Engineer: A lone tryptophan sits among the strands that form our site on LolA, the outer membrane lipoprotein carrier protein of Pseudomonadota. The binder is a helical minibinder of 78 residues.

The target sequence is: MNRRFALLGLSALVLAPAAYAQQATPVVLEGADRAEGLALANRSLNAVQRLQGRFIQSSPGGARASGMFYMQRPGRLRFQYDPPATLLIVADGSVVAMRDTELRTTERTPIRSTPLNLILGQTINLERDARVLRVSRAGPWLMITARDRSGQTDGQITLQFQGPNAELRSWDVIDATGARTRITLSDITQPASFDRSLFRLEDVVAPSRR

The starting binder is: MKLRELIRLLDRILKGNSSPFQEMKRRAERSKDYEKELRRLKEFGRKFVKTFELMKGPVFYPKKKLREVRKLARMVEQ

Here is the predicted structure of the unmutated complex.
């Protein structure tokens, strides 16, 4: 006759609503807690000079893309999209080039004019380099929301860090129309070196127009 | 009117950075088949808009660029 003890087991699970409420509702950090969150994020971002792995990009309407990413501070990045997407994004240390390999279009912009400037610098200080709107926590997550300090763009980014060491896992970009795009990183490793050609703009240079 | 407007908008957005677009522009100038050239340019435009939505992931764009591409998206939907 163990029916009486089965109900006690379920009573322990009833405490989950309090834990769930803490996990579901971010807490905005103020004062010293805000400063500590920013310091932790800065330390985590500055601790790593090279990253590679996979990314998943999620857009409104359920559109998804994926690929490989490569990053080497300062200023070098590659987003190599998997087929059927035809996009390649390369930062060479000063310029971000974005090429559609089917349409043979290439757009170029200075890294300093993009939100990537926040995470590609030699020494990262998020509050120096951006307008930080909010620092929040939800369970093991630390979230930092910022806008581009230059005023060239009209949107915001939320960086999402996980765990006690605040490892960067994802970010959201909200553009001027309110559309949200999420980049989620996985299978992250820290290679000792990269082939230099990963960050060479010549892989994305448009043909001569003569 | 719609063909010329689409060409001007793509020219402004691409800033000469697409050899396939420049060839399509030249072909449209010589062609008597307005509807065929409009269809081709709309298809190019739809593909560009699709890729542009991906480019917004890692990079912010200025308001002006977002407005131009949104106008392009509307022109190629119909």
């Amino acid at each position: 006759m163990n029916r009486r003890f089965a109900l006690l087991g379920l009573s322990a699970l009833v405490l989950a609503p309090a834990a769930y409420a803490q996990q579901a509702t971010p807490v905005v950090l103020e004062g010293a807690d805000r400063a500590e969150g920013l310091a932790l994020a800065n330390r985590s971002l500055n601790a790593v000079q090279r990253l590679q792995g996979r990314f998943i990009q999620s857009s409104p309407g359920g559109a998804r893309a994926s690929g490989m990413f490569y990053m080497q501070r300062p200023g070098r990045l590659r987003f190599q999209y998997d087929p059927p997407a035809t996009l390649l994004i390369v930062a060479d240390g000063s310029v971000v080039a974005m090429r559609d390999t089917e349409l043979r279009t290439t757009e170029r912009t200075p890294i300093r004019s993009t939100p990537l400037n926040l995470i590609l610098g030699q020494t990262i200080n998020l509050e120096r380099d951006a307008r930080v709107l909010r620092v929040s926590r939800a369970g093991p997550w630390l979230m930092i929301t910022a806008r581009d300090r230059s005023g060239q763009t009209d949107g915001q980014i939320t960086l999402q860090f996980q765990g006690p060491n605040a490892e960067l896992r994802s970010w959201d970009v909200i553009d001027a129309t309110g559309a949200r795009t999420r980049i989620t990183l996985s299978d992250i490793t820290q290679p000792a070196s990269f082939d230099r050609s990963l960050f060479r703009l010549e892989d994305v240079v448009a043909p001569s127009r003569r | 009117m719609k063909l010329r407007e689409l060409i001007r908008l793509l020219d402004r957005i691409l800033k000469g950075n697409s050899s396939p677009f420049q060839e399509m522009k030249r072909r449209a100038e010589r062609s008597k088949d307005y509807e065929k050239e409009l269809r081709r340019l709309k298809e190019f435009g739809r593909k560009f808009v699709k890729t542009f939505e991906l480019m917004k992931g890692p990079v912010f764009y200025p308001k002006k660029k977002l407005r131009e591409v949104r106008k392009l998206a509307r022109m190629v939907e119909q």

Analyst: Every structure and every change in binding here comes from prediction, not measurement. Each trial makes one replacement in the working design, meaning the best binder so far, and is judged against it.

Engineer: Binder Lys15 lies in a loop and has no lasting contact with the target. What would you anticipate from Lys15 to Ile?

Analyst: Essentially no change in predicted binding, so Lys15 stays. Isoleucine finds no steady partner either, which probably explains the result. Nearby, the backbone hydrogen bond between binder Asn17 and target Thr106 disappears at no evident cost.

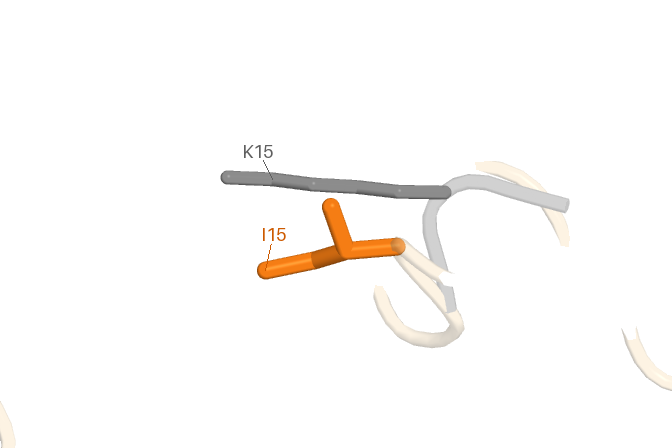
Lys15 to Ile, with the old side chain gray and the new one orange; target residues, blue in these close-ups, are too distant to appear here. Here and below, any dashes link polar atoms that lie close in one sampled model; some don't hold up in repeat predictions, and the text doesn't count them.

Engineer: Binder Leu54, in the third helix, rests against target Ala65 and Tyr81, and its backbone hydrogen-bonds to target Gln57. What does Leu54 to Trp do to the strength of the complex?

Analyst: It is predicted to weaken it. Tryptophan keeps target Gln57 and Ala65 but trades Tyr81 for Ala85. Elsewhere, binder Phe48 meets target Thr105, and binder Tyr61 loses its hydrogen bond to target Glu107. The indole may be too bulky to sit where leucine does.

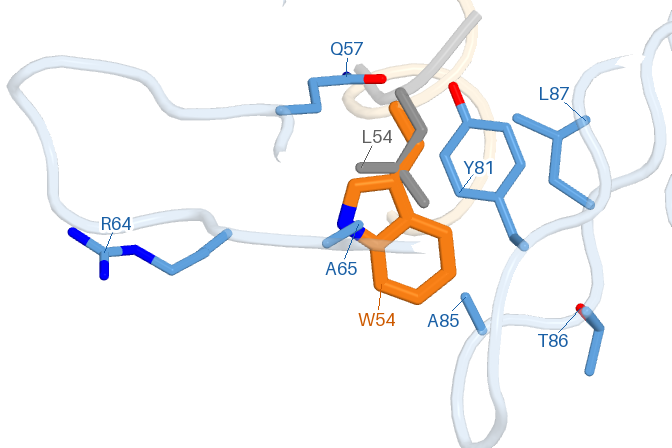
Leu54 to Trp, with target residues including Gln57, Ala65, Tyr81 and Ala85.

Engineer: Starting from that same leucine, does Leu54 to Phe make the binder bind better?

Analyst: No, it is expected to bind worse, so Leu54 stays. Phenylalanine keeps the old partners, reaches target Ala63 and Arg64, and adds a backbone hydrogen bond to target Tyr81, while binder Tyr61 again lets go of target Glu107. The added contacts don't explain a decline, but both trials suggest that an aromatic ring fits poorly here.

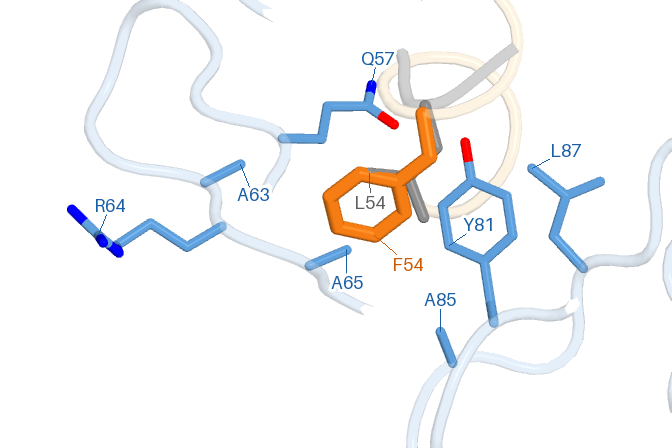
Leu54 to Phe, with target residues including Gln57, Ala63, Arg64, Ala65 and Tyr81.

Engineer: Binder Ser18, in a loop, hydrogen-bonds to the backbone of target Leu103 and lies against Thr105. Is Ser18 to Pro tolerated without loss of affinity?

Analyst: Yes, with computed affinity about unchanged, and Ser18 stays. Proline only grazes target Arg104, Thr105, Thr106 and Val205, and binder Asn17 loses its backbone bond to Thr106. New contacts may compensate: binder Ser19 settles on target Thr105, and binder Pro20 on target Leu103.

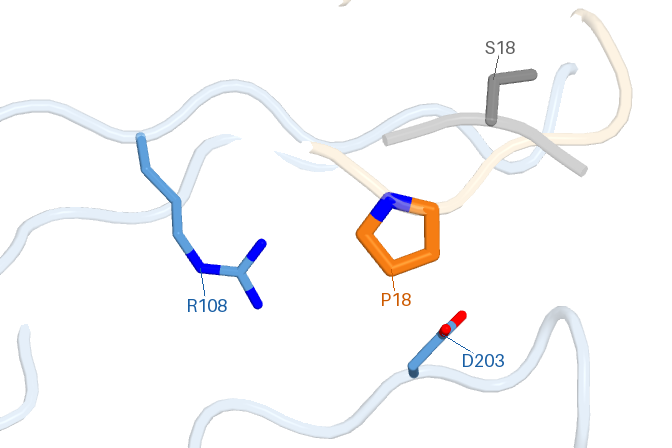
Ser18 to Pro, with the old binder laid onto the new pose and target Arg108 and Asp203 drawn.

Engineer: Binder Tyr61, in the loop after the third helix, has that hydrogen bond to target Glu107. What outcome would you expect from Tyr61 to Phe?

Analyst: A predicted improvement, and Phe61 joins the working design. Without its hydroxyl, the ring gives up the bond and lies against target Met98. Binder Phe48 also gains target Thr105, and binder Phe60 gains target Asp175. Nonpolar contact with methionine is plausibly worth more than a hydrogen bond for which water competes.

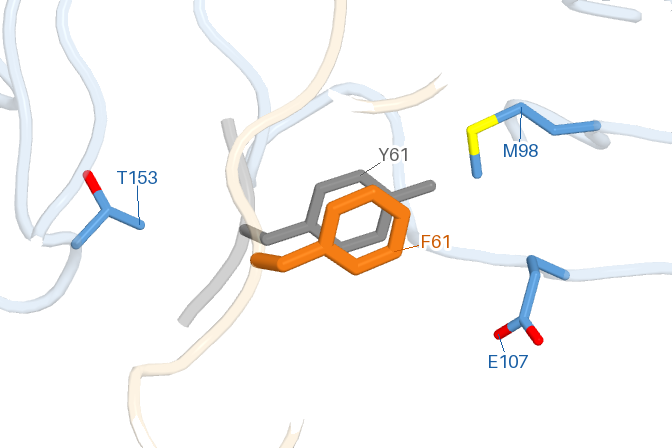
Tyr61 to Phe, beside target Met98, Glu107 and Thr153.

Engineer: Binder Phe44, in the third helix, touches target Leu103. How does Phe44 to Tyr affect the strength of the complex?

Analyst: The prediction shows nothing notable, so Phe44 remains. Tyrosine keeps the contact and adds a hydrogen bond to the backbone of target Leu103. That bond may only repay the cost of taking the hydroxyl out of water.

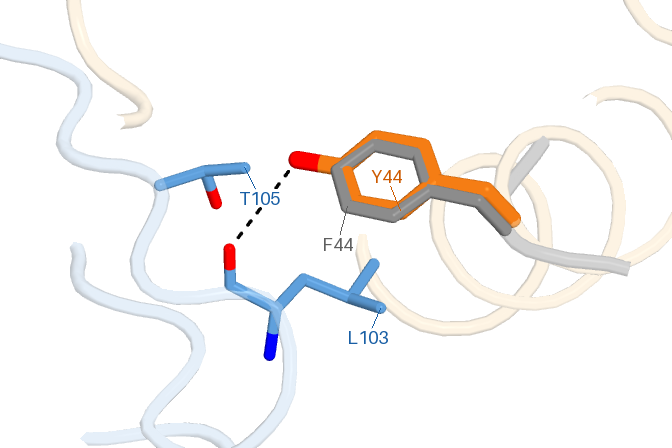
Phe44 to Tyr, beside target Leu103 and Thr105.

Engineer: Binder Phe60, a loop residue, nestles among target Pro115, Thr153, Gly155, Gln156, Val173 and Asp175. Does Phe60 to Leu improve binding?

Analyst: No, modelled binding stays about the same, and Phe60 is kept. Leucine loses target Thr153 and Gln156 but holds the rest. Covering the nonpolar Pro115 and Val173 may be what counts, and leucine can do that without a ring.

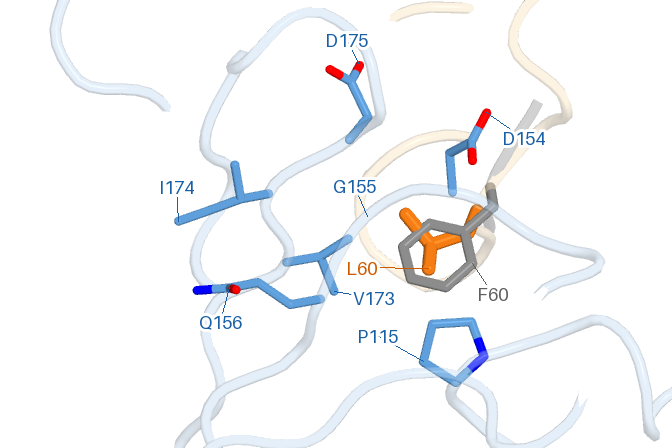
Phe60 to Leu, with target residues including Pro115, Gly155, Val173 and Asp175.

Engineer: In the working design, Lys56 of the third helix only brushes target Val173, Asp175 and Thr181. Can the binder take Lys56 to Leu without losing affinity?

Analyst: Yes, predicted affinity holds level, though without a gain Lys56 stays. Leucine settles against target Val173 and Thr181, and the binder shifts. Its Leu54 gains target Leu87, its Val59 moves from target Met98 to Pro115 and Val173, and its Pro58 leaves target Phe79 and Ile89. The gains and losses seem to cancel.

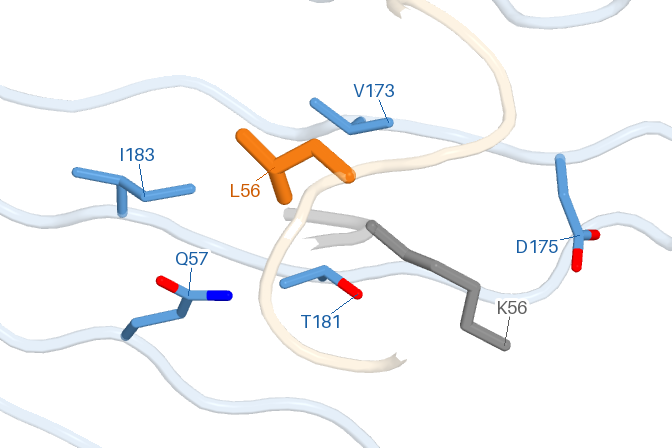
Lys56 to Leu, with target residues including Val173, Asp175 and Thr181.

Engineer: Binder Met55, also in the third helix, lies across target Leu87, Met98 and Glu107. What would you anticipate from Met55 to Asp?

Analyst: A large decline in predicted binding, so Met55 stays. Aspartate still touches target Leu87 and Met98, but no longer Glu107. The likely problem is a negative charge pressed against nonpolar side chains, which cannot replace the water it sheds. The nearby glutamate may add repulsion.

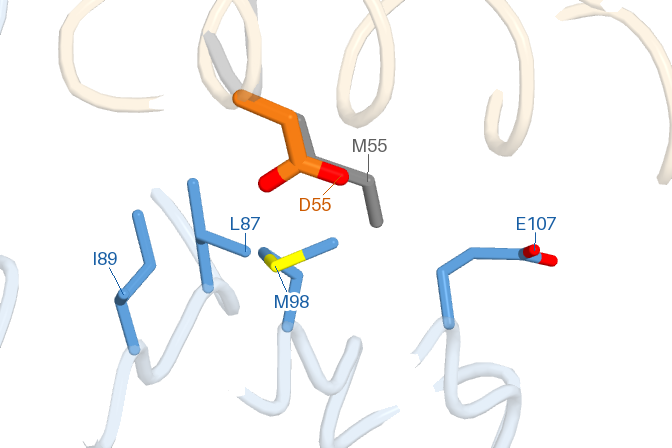
Met55 to Asp, among target Leu87, Ile89, Met98 and Glu107.

Engineer: Binder Pro20, near the start of the second helix, contacts target Arg104. What does Pro20 to Leu do to the complex?

Analyst: It strengthens it in the prediction, and Leu20 is carried forward. Leucine touches both target Leu103 and Arg104. That arginine now forms hydrogen bonds with binder Ser19, including one between backbones, and a salt bridge with binder Glu23. Binder Leu14, Thr51 and Met55 lose contact with target Thr105, Leu87 and Glu107, respectively. Besides adding nonpolar surface, replacing the rigid proline probably lets this end of the helix settle around the arginine.

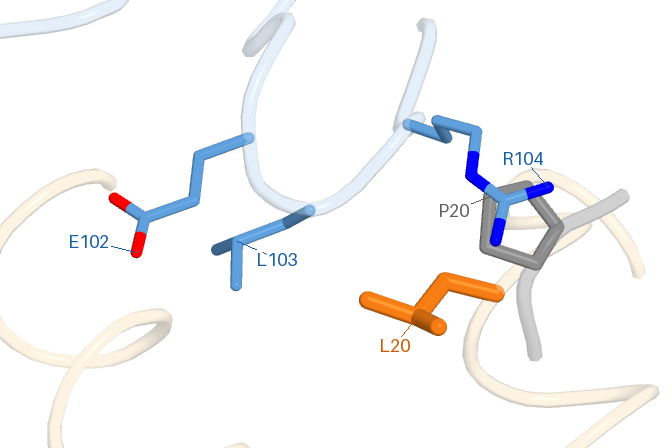
Pro20 to Leu, beside target Glu102, Leu103 and Arg104.

Engineer: Binder Thr51, in the third helix, touches target Asp100 and hydrogen-bonds to it. Does Thr51 to Val give tighter binding?

Analyst: No, computed binding is much the same, so Thr51 remains. Valine loses the hydrogen bond but touches target Asp100 and Leu103. The backbone of binder Leu54 bonds to target Tyr81, while binder Pro58 leaves target Leu116. Valine is shaped like threonine, so fit may matter more here than the hydroxyl.

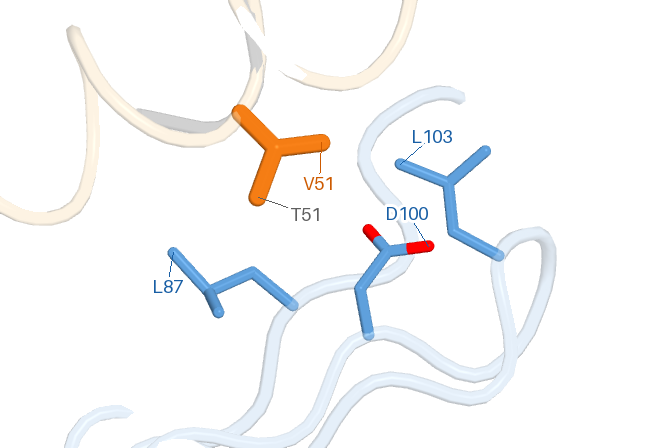
Thr51 to Val, beside target Leu87, Asp100 and Leu103.

Engineer: Binder Lys63, in the fourth helix, touches target Ala176 and forms a salt bridge with Asp154. Is Lys63 to Asp tolerated?

Analyst: Yes, with predicted affinity essentially unchanged, and Lys63 stays. The new aspartate sits against target Asp154 despite their like charges. Binder Leu66 loses target Ala176 and Thr177, and binder Leu54 trades target Leu87 for a backbone bond to Tyr81. These contacts don't explain the tolerance, though water may screen the charges.

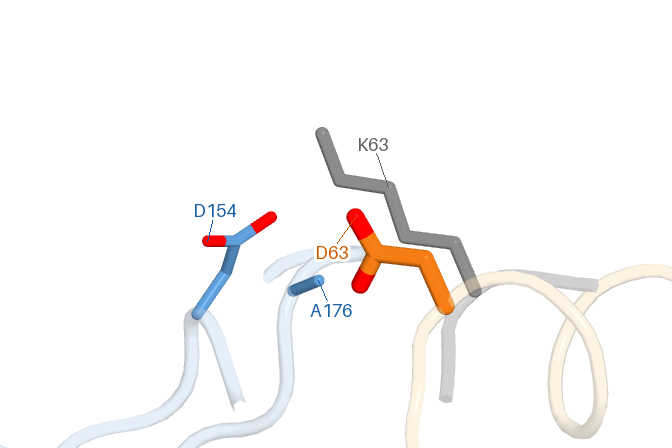
Lys63 to Asp, beside target Asp154 and Ala176.

Engineer: Binder Leu54 now touches target Ala65, Tyr81 and Leu87, with its backbone still bonded to Gln57. What would you expect from Leu54 to Thr?

Analyst: Essentially no change in modelled binding, so the leucine is retained. Threonine keeps all those partners except target Ala65. Binder Thr51 gains target Leu103 and binder Met55 regains target Glu107, while binder Pro58 loses target Leu116. This position appears to accept a smaller side chain more readily than a large aromatic one.

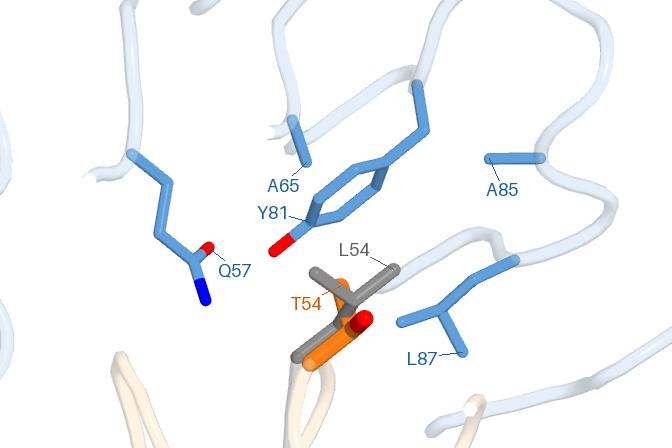
Leu54 to Thr, with target residues including Gln57, Ala65, Tyr81 and Leu87.

Engineer: Binder Glu23, in the second helix, makes the salt bridge with target Arg104. What does Glu23 to Asp do to binding strength?

Analyst: Nothing notable is predicted, and Glu23 stays. The shorter acid still reaches the arginine, which is probably enough. Elsewhere, binder Thr51 regains target Leu87, the backbones of binder Leu54 and Phe60 bond to target Tyr81 and Ser113, respectively, and binder Pro58 slips off target Leu116.

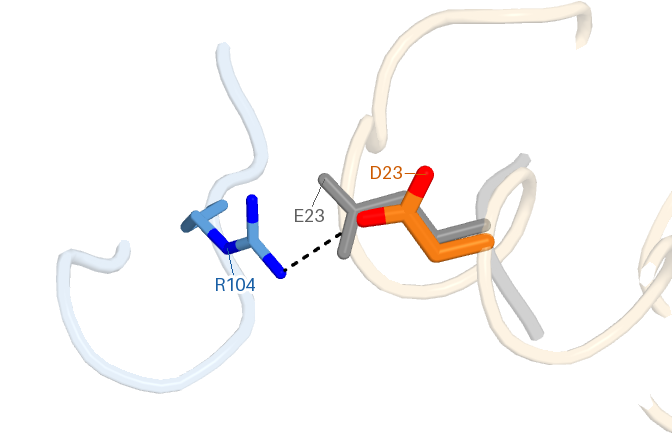
Glu23 to Asp, beside target Arg104.

Engineer: Binder Asn17, in the loop after the first helix, pairs backbone to backbone with target Thr106 and makes a further hydrogen bond to that residue's backbone. Does Asn17 to Leu make it bind better?

Analyst: No, it is predicted to bind far worse, so Asn17 stays. The variant has no reliable placement on the target, so its contacts are unknown. Perhaps the loop needs a compact polar residue to hold its shape beside the target's strand, but that is tentative.

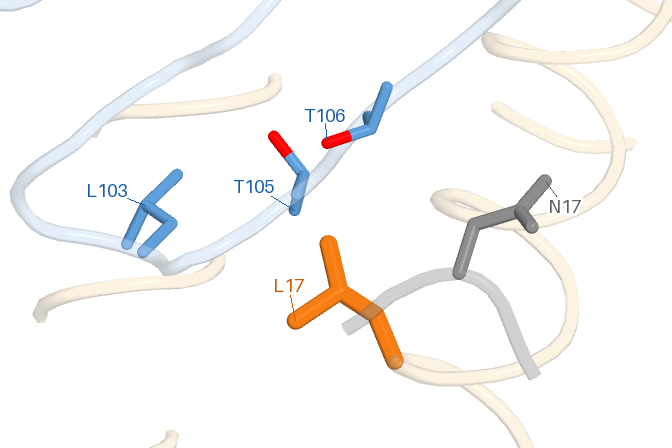
Asn17 to Leu, with the variant laid onto the earlier design's pose beside target Leu103, Thr105 and Thr106.

Engineer: Binder Pro58, at the end of the third helix, touches target Ile89 and Leu116. Is Pro58 to Phe tolerated without loss of affinity?

Analyst: Yes, and predicted affinity even improves, so Phe58 enters the working design. The ring keeps both partners and reaches target Phe79, Ile183 and Trp171, the site's tryptophan. The backbone of binder Gly57 hydrogen-bonds to that tryptophan, and binder Leu54 and Met55 come to rest on target Gln57 and Glu107, respectively. Phenylalanine seems to fill a hydrophobic pocket that proline leaves partly empty.

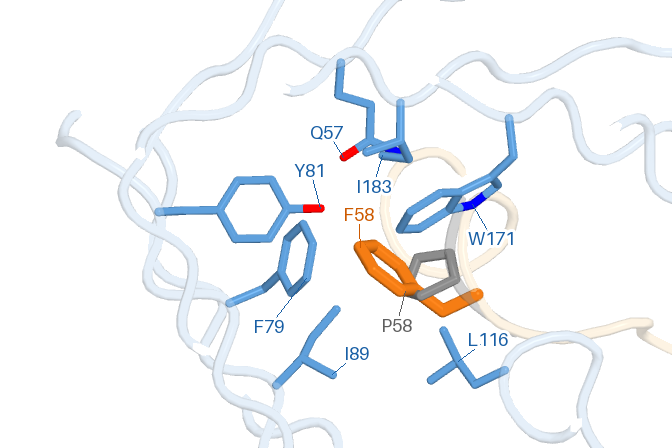
Pro58 to Phe, with target residues including Phe79, Ile89, Leu116, Trp171 and Ile183.

Engineer: Binder Leu66, in the fourth helix, lies along target Asp175, Ala176 and Thr177. What outcome would you anticipate from Leu66 to Arg?

Analyst: Essentially no change in computed binding, so Leu66 remains. Arginine forms salt bridges with target Asp154 and Asp175, but binder Lys56 loses its own bridge to Asp175. Binder Phe60 also leaves target Ile157, and binder Lys63 leaves target Ala176. The new pairings probably just substitute for what is lost.

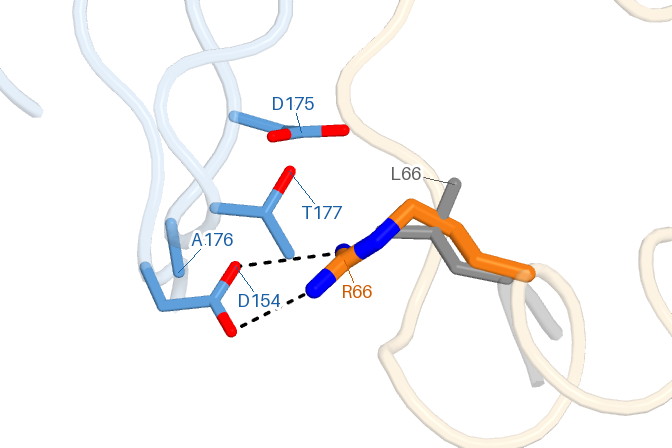
Leu66 to Arg, beside target Asp154, Asp175, Ala176 and Thr177.

Engineer: Binder Asn17 still pairs its backbone with that of target Thr106. What does Asn17 to Ser do to the strength of the complex?

Analyst: Nothing notable in the prediction, and Asn17 is kept. Serine preserves the pairing. Taken with the leucine trial, this suggests that the loop suits a small polar residue, which need not be asparagine.

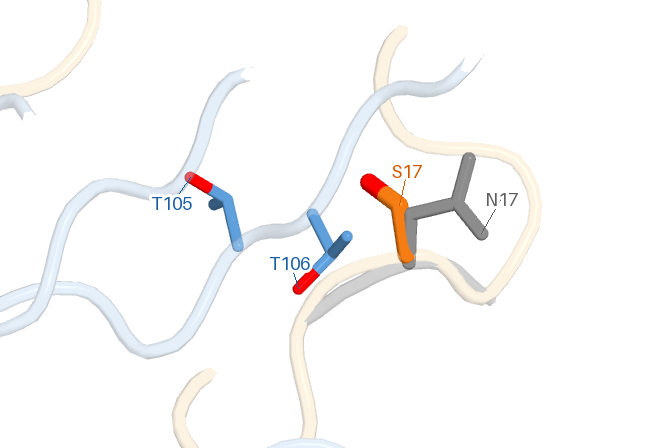
Asn17 to Ser, beside target Thr105 and Thr106.

Engineer: Which design comes out best overall?

Analyst: The one carrying Tyr61 to Phe, Pro20 to Leu and Pro58 to Phe. It is predicted to bind far better than the starting binder, and its interface is modelled with confidence.

Its sequence is: MKLRELIRLLDRILKGNSSLFQEMKRRAERSKDYEKELRRLKEFGRKFVKTFELMKGFVFFPKKKLREVRKLARMVEQ

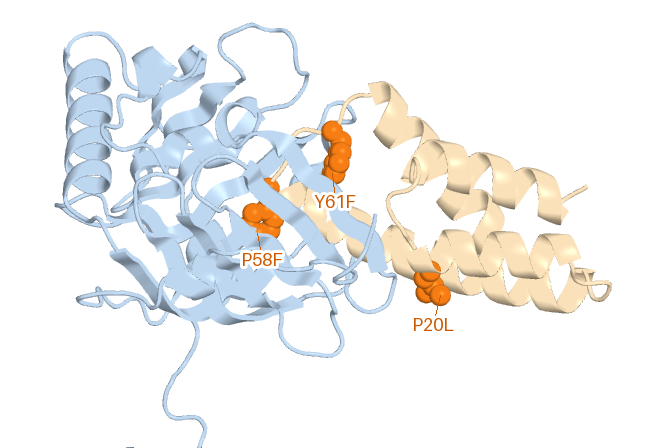
The whole final complex, with the target pale blue, the binder pale orange and the side chains that differ from the start as orange spheres.

Engineer: So what does this target want from a binder?

Analyst: The predictions favor nonpolar side chains on the third helix and the loop after it. That means phenylalanine at binder position 58, in the pocket by target Trp171, methionine at 55 against target Leu87 and Met98, and phenylalanine over tyrosine at 61. Binder position 60 accepts phenylalanine or leucine, and 54 accepts leucine or threonine.

They also favor a second hold along target Leu103 to Thr106, with leucine at binder position 20, a small polar residue at 17, and either acid at 23 facing target Arg104. The added hydrogen bond at binder position 44 and the salt bridges at 66 bring no predicted gain. The choices to avoid in the binder are bulky aromatics at 54 and, above all, aspartate at 55 and leucine at 17.